# Nanobody design against Escherichia coli TorS

The target was the hybrid sensory histidine kinase TorS from Escherichia coli.

Target sequence, possibly a single domain of the protein: MAGIIYTTCLPLLDEIDIARASQDSEKIKRAAHQLKSSCSSLGMRIASQLCAQLEQQPLSAPLPHEEITRSVAALEAWLHKKDLNAI

Starting nanobody (VHH), numbered sequentially along the chain: QVQLVESGGGVVQAGGSLRLSCAASGSTSNIRVMAWYRQAPGNVRRLVAAISRSGDRTNYEDSVRGRFTISRDNAENTVSLQMNSLKPEDTAIYYCNVFRLINGILYQNESWGQGTQVTVSS

Structure prediction before any mutation:
């Protein structure tokens, strides 16, 4: 789980930032498509839906950064609780 | 509302090097992209280079790729442009700017600095 976030999701967010600043809609579409798949694999349903919207409207749709950050924080909190309850 | 101050410009001979610096101040916590632009006489301001917050993604105008290197220091909120192998066609006023993420939307900062002049003589 953490490996996909650090090796795939965070670099794709950086790529989207650069592409949005450069108005490169094709680069945004490709990065959003990959990020949608990664978010779906991690069970991050809302983030995946934002990536789908971004894929369809690459220059105008809201970016998924905040939702991904929220989803990562929730996952980390869940894992910490599981560690505390493990025997 | 970010204030931008460029520095490091000057006059150099062709083949020389310069390092530009830009300090950003004000509402800086949500800056995602920092970028350098240049404006030659009689032309529009054009993107030269951009760098992501992590520094792992960059974009360069084709004419400067391999000669210019953009870098940033997030602790100091500065962006720098190392310019090597300078050519007369690199002569321009250089400006920095930033893009901020607000409620999911990436906005270019509306204010520009005064810029810094780079002059490359033959």

All structures and binding outcomes below were predicted by a model, and experiments might show something different.

## Step 1: Arg57Tyr and Leu106Tyr

With Arg57Tyr in CDR2 and Leu106Tyr in CDR3, the modelled interface deteriorated sharply. In the parent, here the starting nanobody, Arg57 lay against the target's Asp14 and Glu15, and Leu106 against its Asp17 and Arg20. The edited binder could not be placed reliably. An aromatic ring may have been too bulky at either site, but the two effects could not be separated.

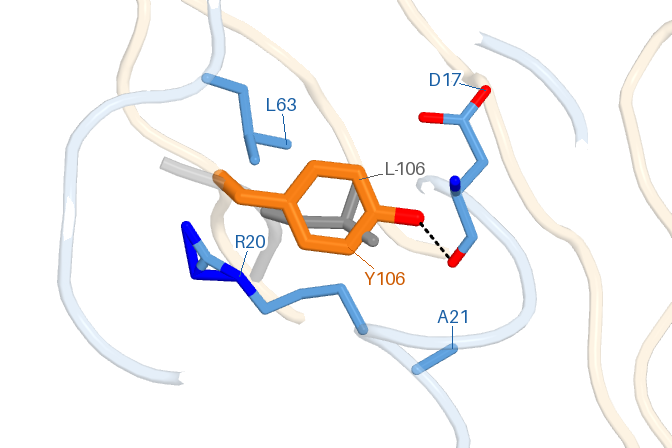
Leu106Tyr near the target's Asp17, Arg20, Ala21 and Leu63, with the old side chain in gray, the new one in orange and target residues in blue. Only one of the repeated predictions is pictured each time, with dashes for its possible hydrogen bonds; the discussion ignores those that don't recur across predictions.

## Step 2: Arg57Ile

Arg57Ile on its own improved the modelled interface. Arginine had touched the target's Asp14 and Glu15 without forming a salt bridge to either. Isoleucine kept those contacts and also reached the target's Ile18, which suggested that a compact hydrophobic group suited this part of the helix better than a long, charged one. This design became the parent.

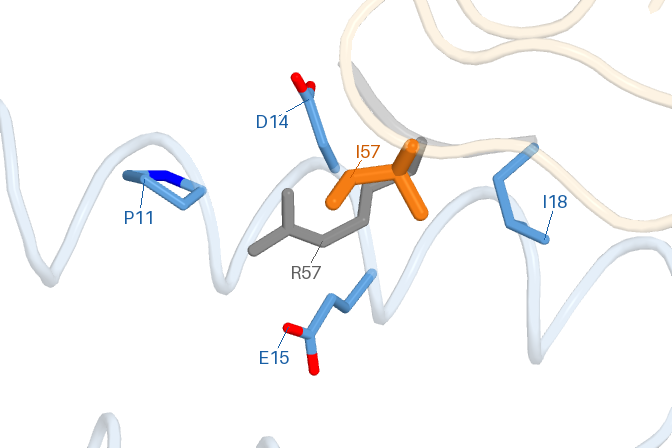
Arg57Ile with the target's Pro11, Asp14, Glu15 and Ile18.

## Step 3: Phe99Met

The modelled interface deteriorated with Phe99Met in CDR3. Both side chains rested on the target's Ala21, but after the edit the binder's Val33 lost its own contact with that alanine. The rigid ring may have covered the small methyl group and supported nearby side chains better than flexible methionine did. Phe99 stayed.

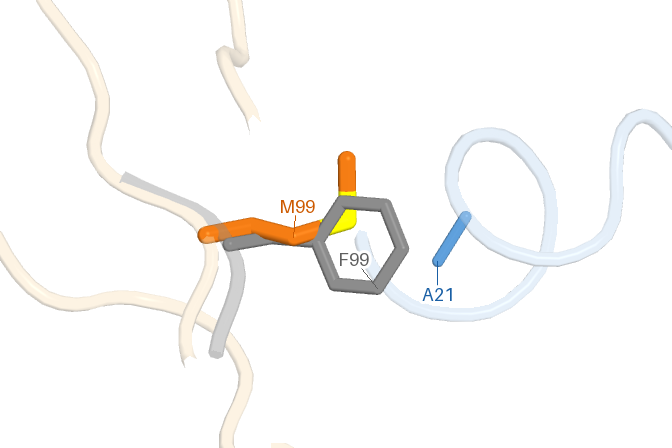
Phe99Met beside the target's Ala21.

## Step 4: Gly104Ile

Gly104Ile, also in CDR3, made the modelled interface deteriorate. The glycine backbone formed a hydrogen bond to the backbone of Leu63, in a target loop. Isoleucine preserved that bond and added contact with the target's Pro62, so the contacts did not explain the result. A side chain that branches close to the backbone may have strained the binder's loop.

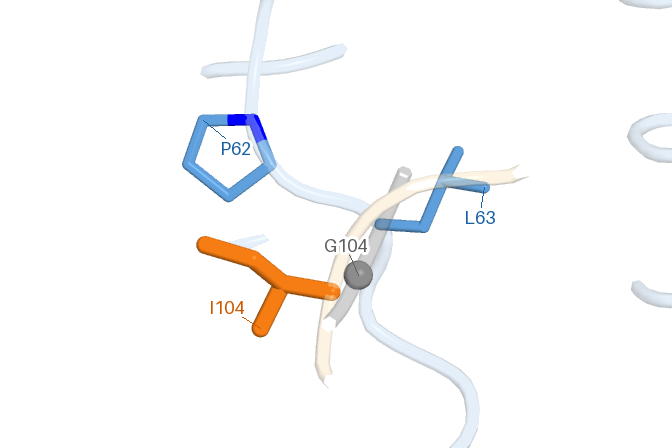
Gly104Ile with the target's Pro62 and Leu63.

## Step 5: Ile51Leu and Ser54His

Ile51Leu and Ser54His were made together in CDR2, and the modelled interface deteriorated. Binder position 51 only grazed the target's Ile18, before and after. His54 retained the serine's hydrogen bond to the target's Asp14, while also leaning on that residue and on Leu10. No lost contact accounted for the outcome, and neither edit could be singled out.

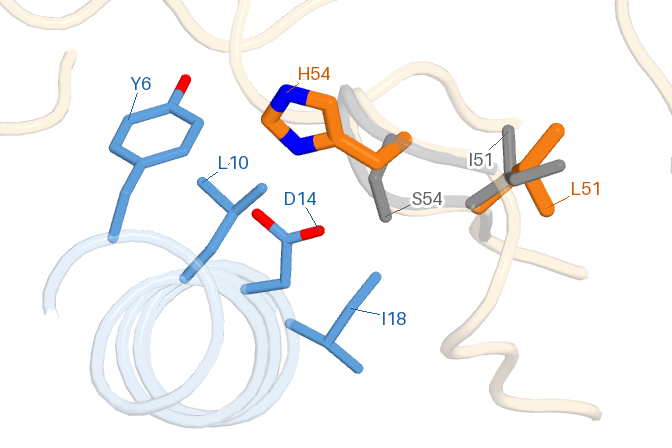
Ser54His and Ile51Leu with the target's Tyr6, Leu10, Asp14 and Ile18.

## Step 6: Leu101Phe

Leu101Phe in CDR3 caused a large deterioration of the modelled interface. Leucine had nestled against the target's Leu63 and His65, whereas the phenylalanine variant had no dependable binding geometry. Both side chains are hydrophobic, so the likelier problem was fitting a larger, flat ring into the space leucine had filled.

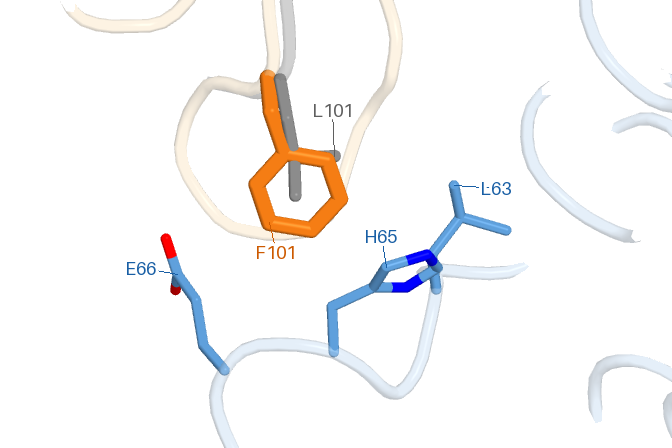
Leu101Phe near the target's Leu63, His65 and Glu66.

## Step 7: Arg32His

After Arg32His in CDR1, the modelled interface deteriorated severely. Arg32 had formed salt bridges with the target's Asp14 and Asp17, and lay along the latter. With histidine, the model could not settle on a complex. Histidine is shorter and mostly uncharged at neutral pH, so it probably lacked the reach and charge to hold the acidic pair.

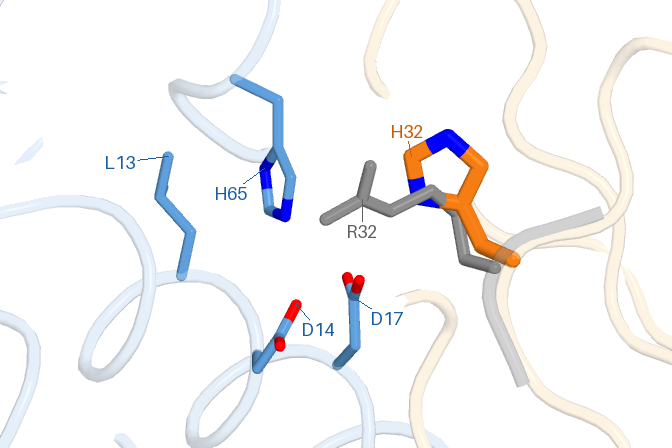
Arg32His with the target's Leu13, Asp14, Asp17 and His65.

## Step 8: Ser54Tyr

The modelled interface deteriorated greatly with Ser54Tyr. The serine's hydrogen bond to the target's Asp14 gave way to an uncertain placement of the whole binder. Tyrosine also has a hydroxyl, but carries it much farther from the backbone, probably too far for the same bond. Histidine had still managed a bond from here in step 5.

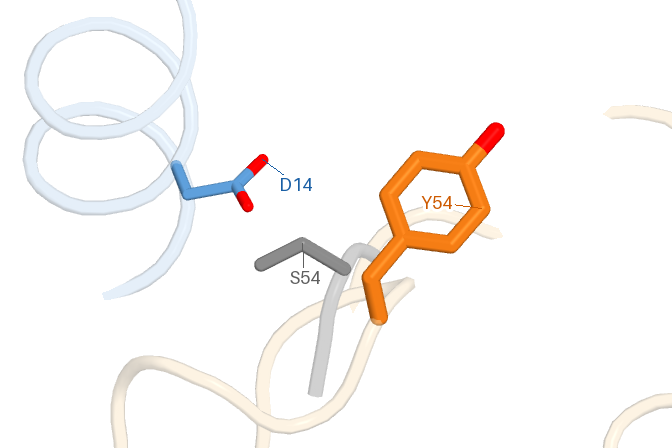
Ser54Tyr beside the target's Asp14.

## Step 9: Gly104Asp and Leu106Ile

Combining Gly104Asp with Leu106Ile in CDR3 made the modelled interface deteriorate sharply. The parent had bonded to the backbone of the target's Leu63 through Gly104 and touched its Asp17 and Arg20 through Leu106, but the variant gave no trustworthy complex. Aspartate may have been repelled by the target's nearby Glu66 and Glu67, or isoleucine's branching may have fitted poorly. Neither edit was tested alone.

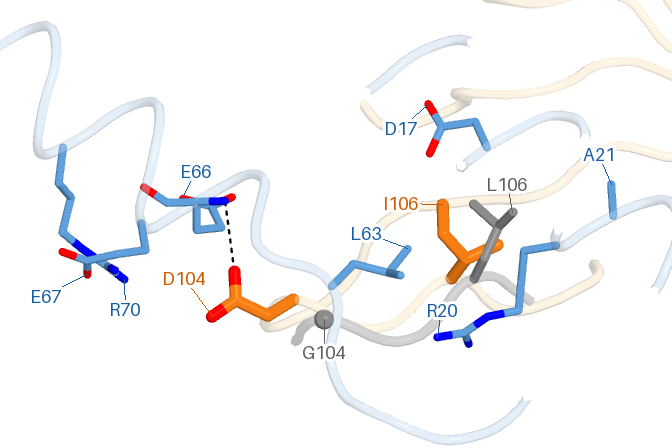
Gly104Asp and Leu106Ile with the target's Asp17, Arg20, Ala21, Leu63, Glu66, Glu67 and Arg70.

## Step 10: Arg32Val and Asn103Glu

Arg32Val in CDR1 and Asn103Glu in CDR3 together brought a large deterioration of the modelled interface, leaving the binder's position unresolved. Valine could not replace the arginine's salt bridges to the target's Asp14 and Asp17. Asn103 had only skimmed the target's Glu66, and glutamate there would bring like charges together. Losing the arginine was a plausible cause given step 7, though both edits may have contributed.

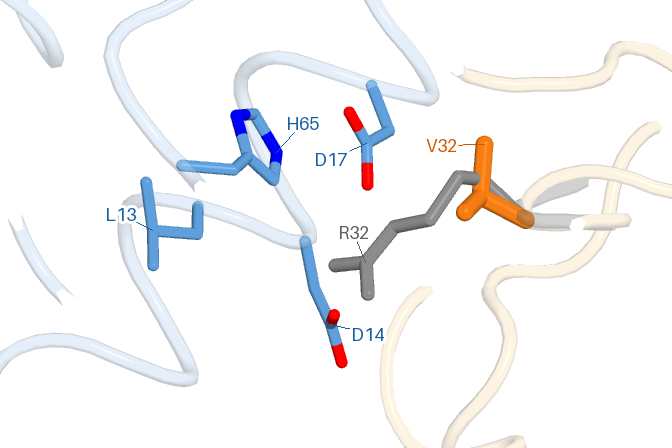
Arg32Val with the target's Leu13, Asp14, Asp17 and His65.

## Step 11: Ser52Asn

With Ser52Asn in CDR2, the modelled interface deteriorated heavily. Serine had sat against the target's Asp14 and Ile18, and no convincing bound arrangement emerged for asparagine. The edit kept the site polar and added only modest bulk, which suggested there was little spare room against the helix.

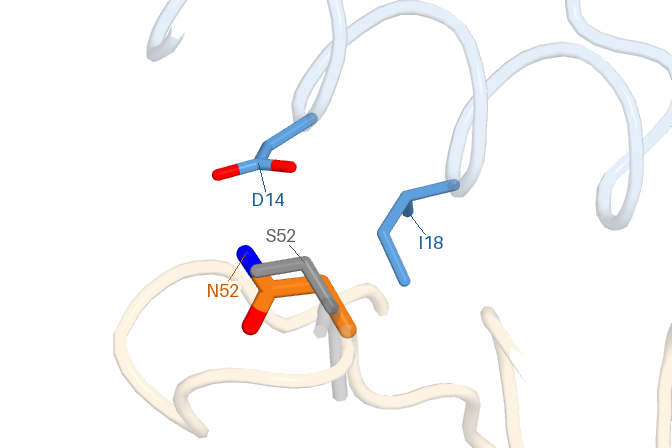
Ser52Asn with the target's Asp14 and Ile18.

## Step 12: Ile57Asp

Ile57Asp made the modelled interface deteriorate by a wide margin. Aspartate still touched the target's Asp14 and Glu15, now setting a negative charge beside theirs, and it lost isoleucine's contact with the target's Ile18. Charge repulsion and reduced hydrophobic contact were the likely costs. A new contact between the binder's framework Leu47 and the target's Ser22 did not compensate.

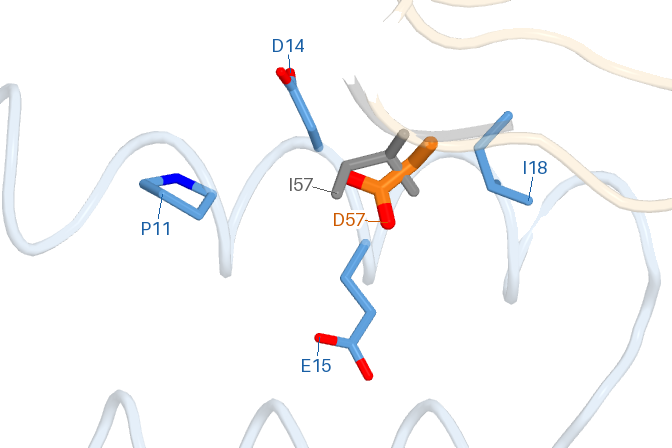
Ile57Asp with the target's Pro11, Asp14, Glu15 and Ile18.

## Step 13: Ser52Lys

A steep deterioration of the modelled interface followed Ser52Lys. Serine had fitted against the target's Asp14 and Ile18, but the lysine variant could not be docked with any certainty. A positive charge might seem to suit the target's nearby aspartates, yet, as with asparagine, the side chain was probably too large for the site.

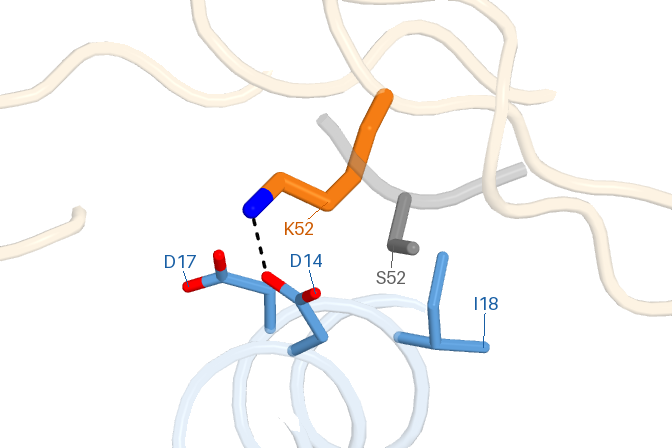
Ser52Lys with the target's Asp14, Asp17 and Ile18.

## Step 14: Ile51Phe

The modelled interface deteriorated drastically with Ile51Phe. Isoleucine had made only marginal contact with the target's Ile18, so direct contacts did little to explain why the variant lacked a well-defined binding mode. This position usually points into a nanobody's core, and a large ring there may have displaced CDR2.

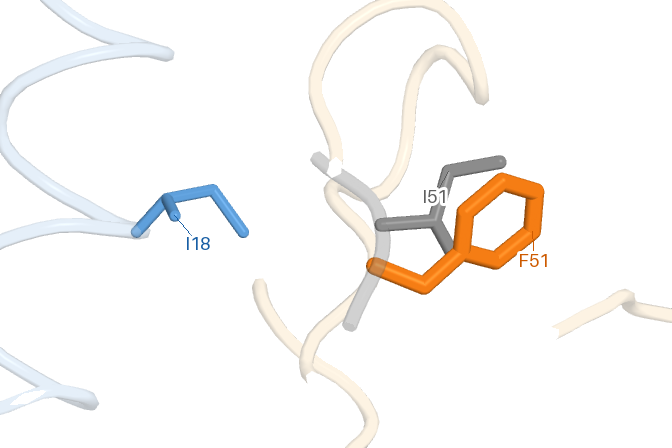
Ile51Phe near the target's Ile18.

## Step 15: Gly104Arg

Gly104Arg improved the modelled interface. Arginine kept the backbone hydrogen bond to the target's Leu63, lay against its Pro62 and formed a salt bridge with its Glu67. Isoleucine had also reached that proline in step 4 with no overall benefit, so the gain probably came from the charge pairing, supplied by a long and flexible side chain. The design, now carrying Ile57 and Arg104, became the parent.

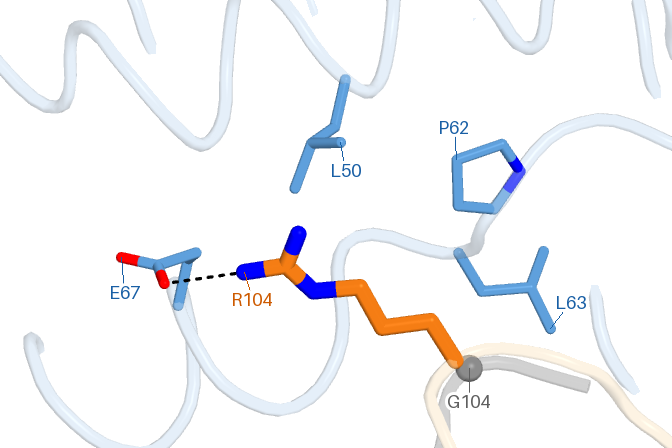
Gly104Arg with the target's Leu50, Pro62, Leu63 and Glu67.

## Step 16: Ile57Val

Ile57Val left the modelled interface essentially unchanged. Like isoleucine, valine touched the target's Asp14, Glu15 and Ile18. A branched hydrophobic side chain seemed to be enough here, with isoleucine's extra carbon adding little. The parent kept Ile57.

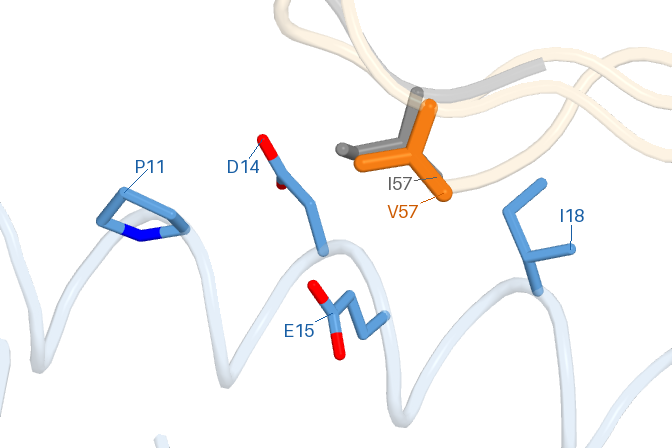
Ile57Val with the target's Pro11, Asp14, Glu15 and Ile18.

## Step 17: Arg104Trp

When Arg104Trp was introduced, the modelled interface deteriorated. Tryptophan retained the contact with the target's Pro62 and the backbone bond to its Leu63, but traded the salt bridge to Glu67 for contact and a hydrogen bond with Glu66. The binder's Leu47 also met the target's Ser22. These additions apparently fell short of the lost charge pairing, and Arg104 stayed.

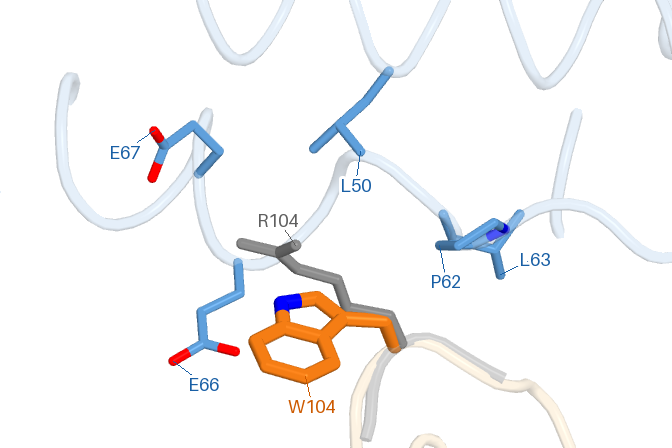
Arg104Trp with the target's Leu50, Pro62, Leu63, Glu66 and Glu67.

## Step 18: Asn59Tyr and Leu106Met

Asn59Tyr in CDR2, together with Leu106Met in CDR3, improved the modelled interface. Tyr59 rested against the target's Ser22, to which asparagine had been hydrogen bonded. Met106 stayed on the target's Asp17 but touched its Leu63 instead of its Arg20. Elsewhere, the binder's Leu47 reached the target's Ser22 and the binder's Arg104 reached the target's Leu50, while the binder's Val33 left the target's Ala21.

A broad ring and a flexible hydrophobic chain may have let the surfaces fit more closely, but neither edit could be credited alone. Both were carried into the new parent.

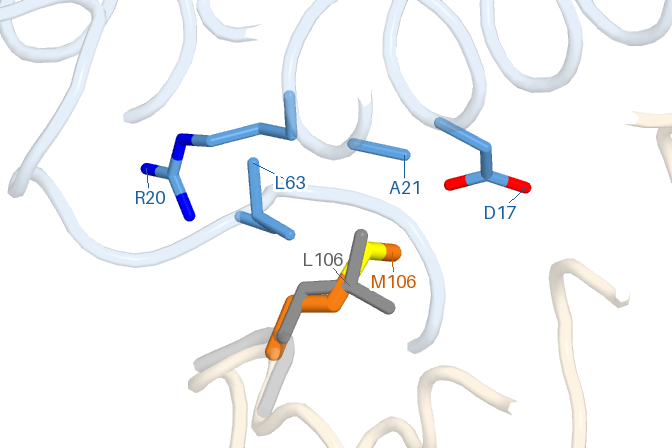
Leu106Met with the target's Asp17, Arg20, Ala21 and Leu63.

## Step 19: Ile51Ala

The modelled interface held about steady with Ile51Ala. Alanine, like isoleucine, merely brushed the target's Ile18. Alongside step 14, this suggested that the position contributed little directly and tolerated shrinking much better than enlargement. The parent retained Ile51.

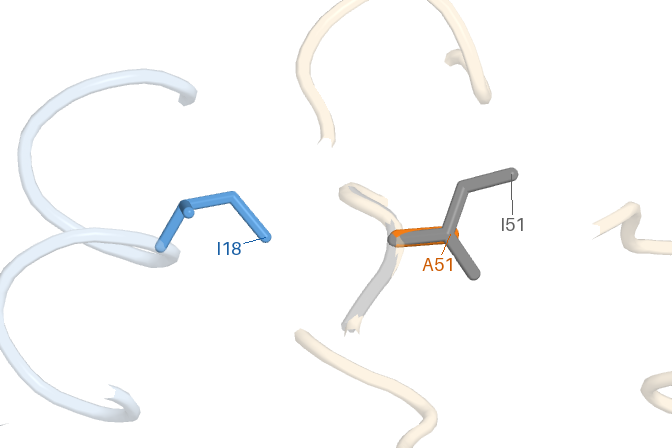
Ile51Ala near the target's Ile18.

## Final design

The best design was the one from step 18, carrying Arg57Ile, Asn59Tyr, Gly104Arg and Leu106Met. Its modelled interface was predicted with confidence and had improved greatly over that of the starting nanobody.

Final sequence: QVQLVESGGGVVQAGGSLRLSCAASGSTSNIRVMAWYRQAPGNVRRLVAAISRSGDITYYEDSVRGRFTISRDNAENTVSLQMNSLKPEDTAIYYCNVFRLINRIMYQNESWGQGTQVTVSS

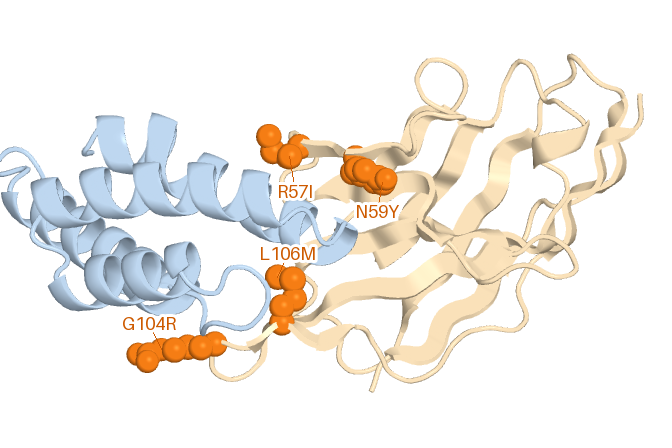
The whole final complex, with the target in pale blue, the binder in pale orange and the side chains that differ from the start as orange spheres.

## What the predictions favored against TorS

The modelled interface centred on the target's helical stretch from Asp14 to Ser22 and on a second patch from Pro62 to Glu67. At both, the predictions favored an arginine placed to pair with acidic residues: the binder's Arg32 with the target's Asp14 and Asp17, and the binder's Arg104 with the target's Glu67. Position 104 also supplied a backbone hydrogen bond to the target's Leu63.

Along the helix, the predictions favored small serines at binder positions 52 and 54, the latter hydrogen bonded to the target's Asp14, and isoleucine or valine at 57 to reach its Ile18. The binder's Val33, never varied, lay against the target's Asp17 and Ile18. Phenylalanine was preferred to methionine at binder position 99, over the target's Ala21, and leucine to phenylalanine at 101, against its Leu63 and His65. The binder's Tyr59 and Met106 were favored as a pair, the first joining framework Leu47 at the target's Ser22 and the second spanning its Asp17 and Leu63.

The predictions disfavored replacing either arginine, putting a negative charge at binder position 57, enlarging Ser52, and introducing large aromatic rings at binder positions 51, 54 and 101. Extra contacts alone did not reliably improve the modelled interface, which appeared to depend more on matching each site's charge and available space.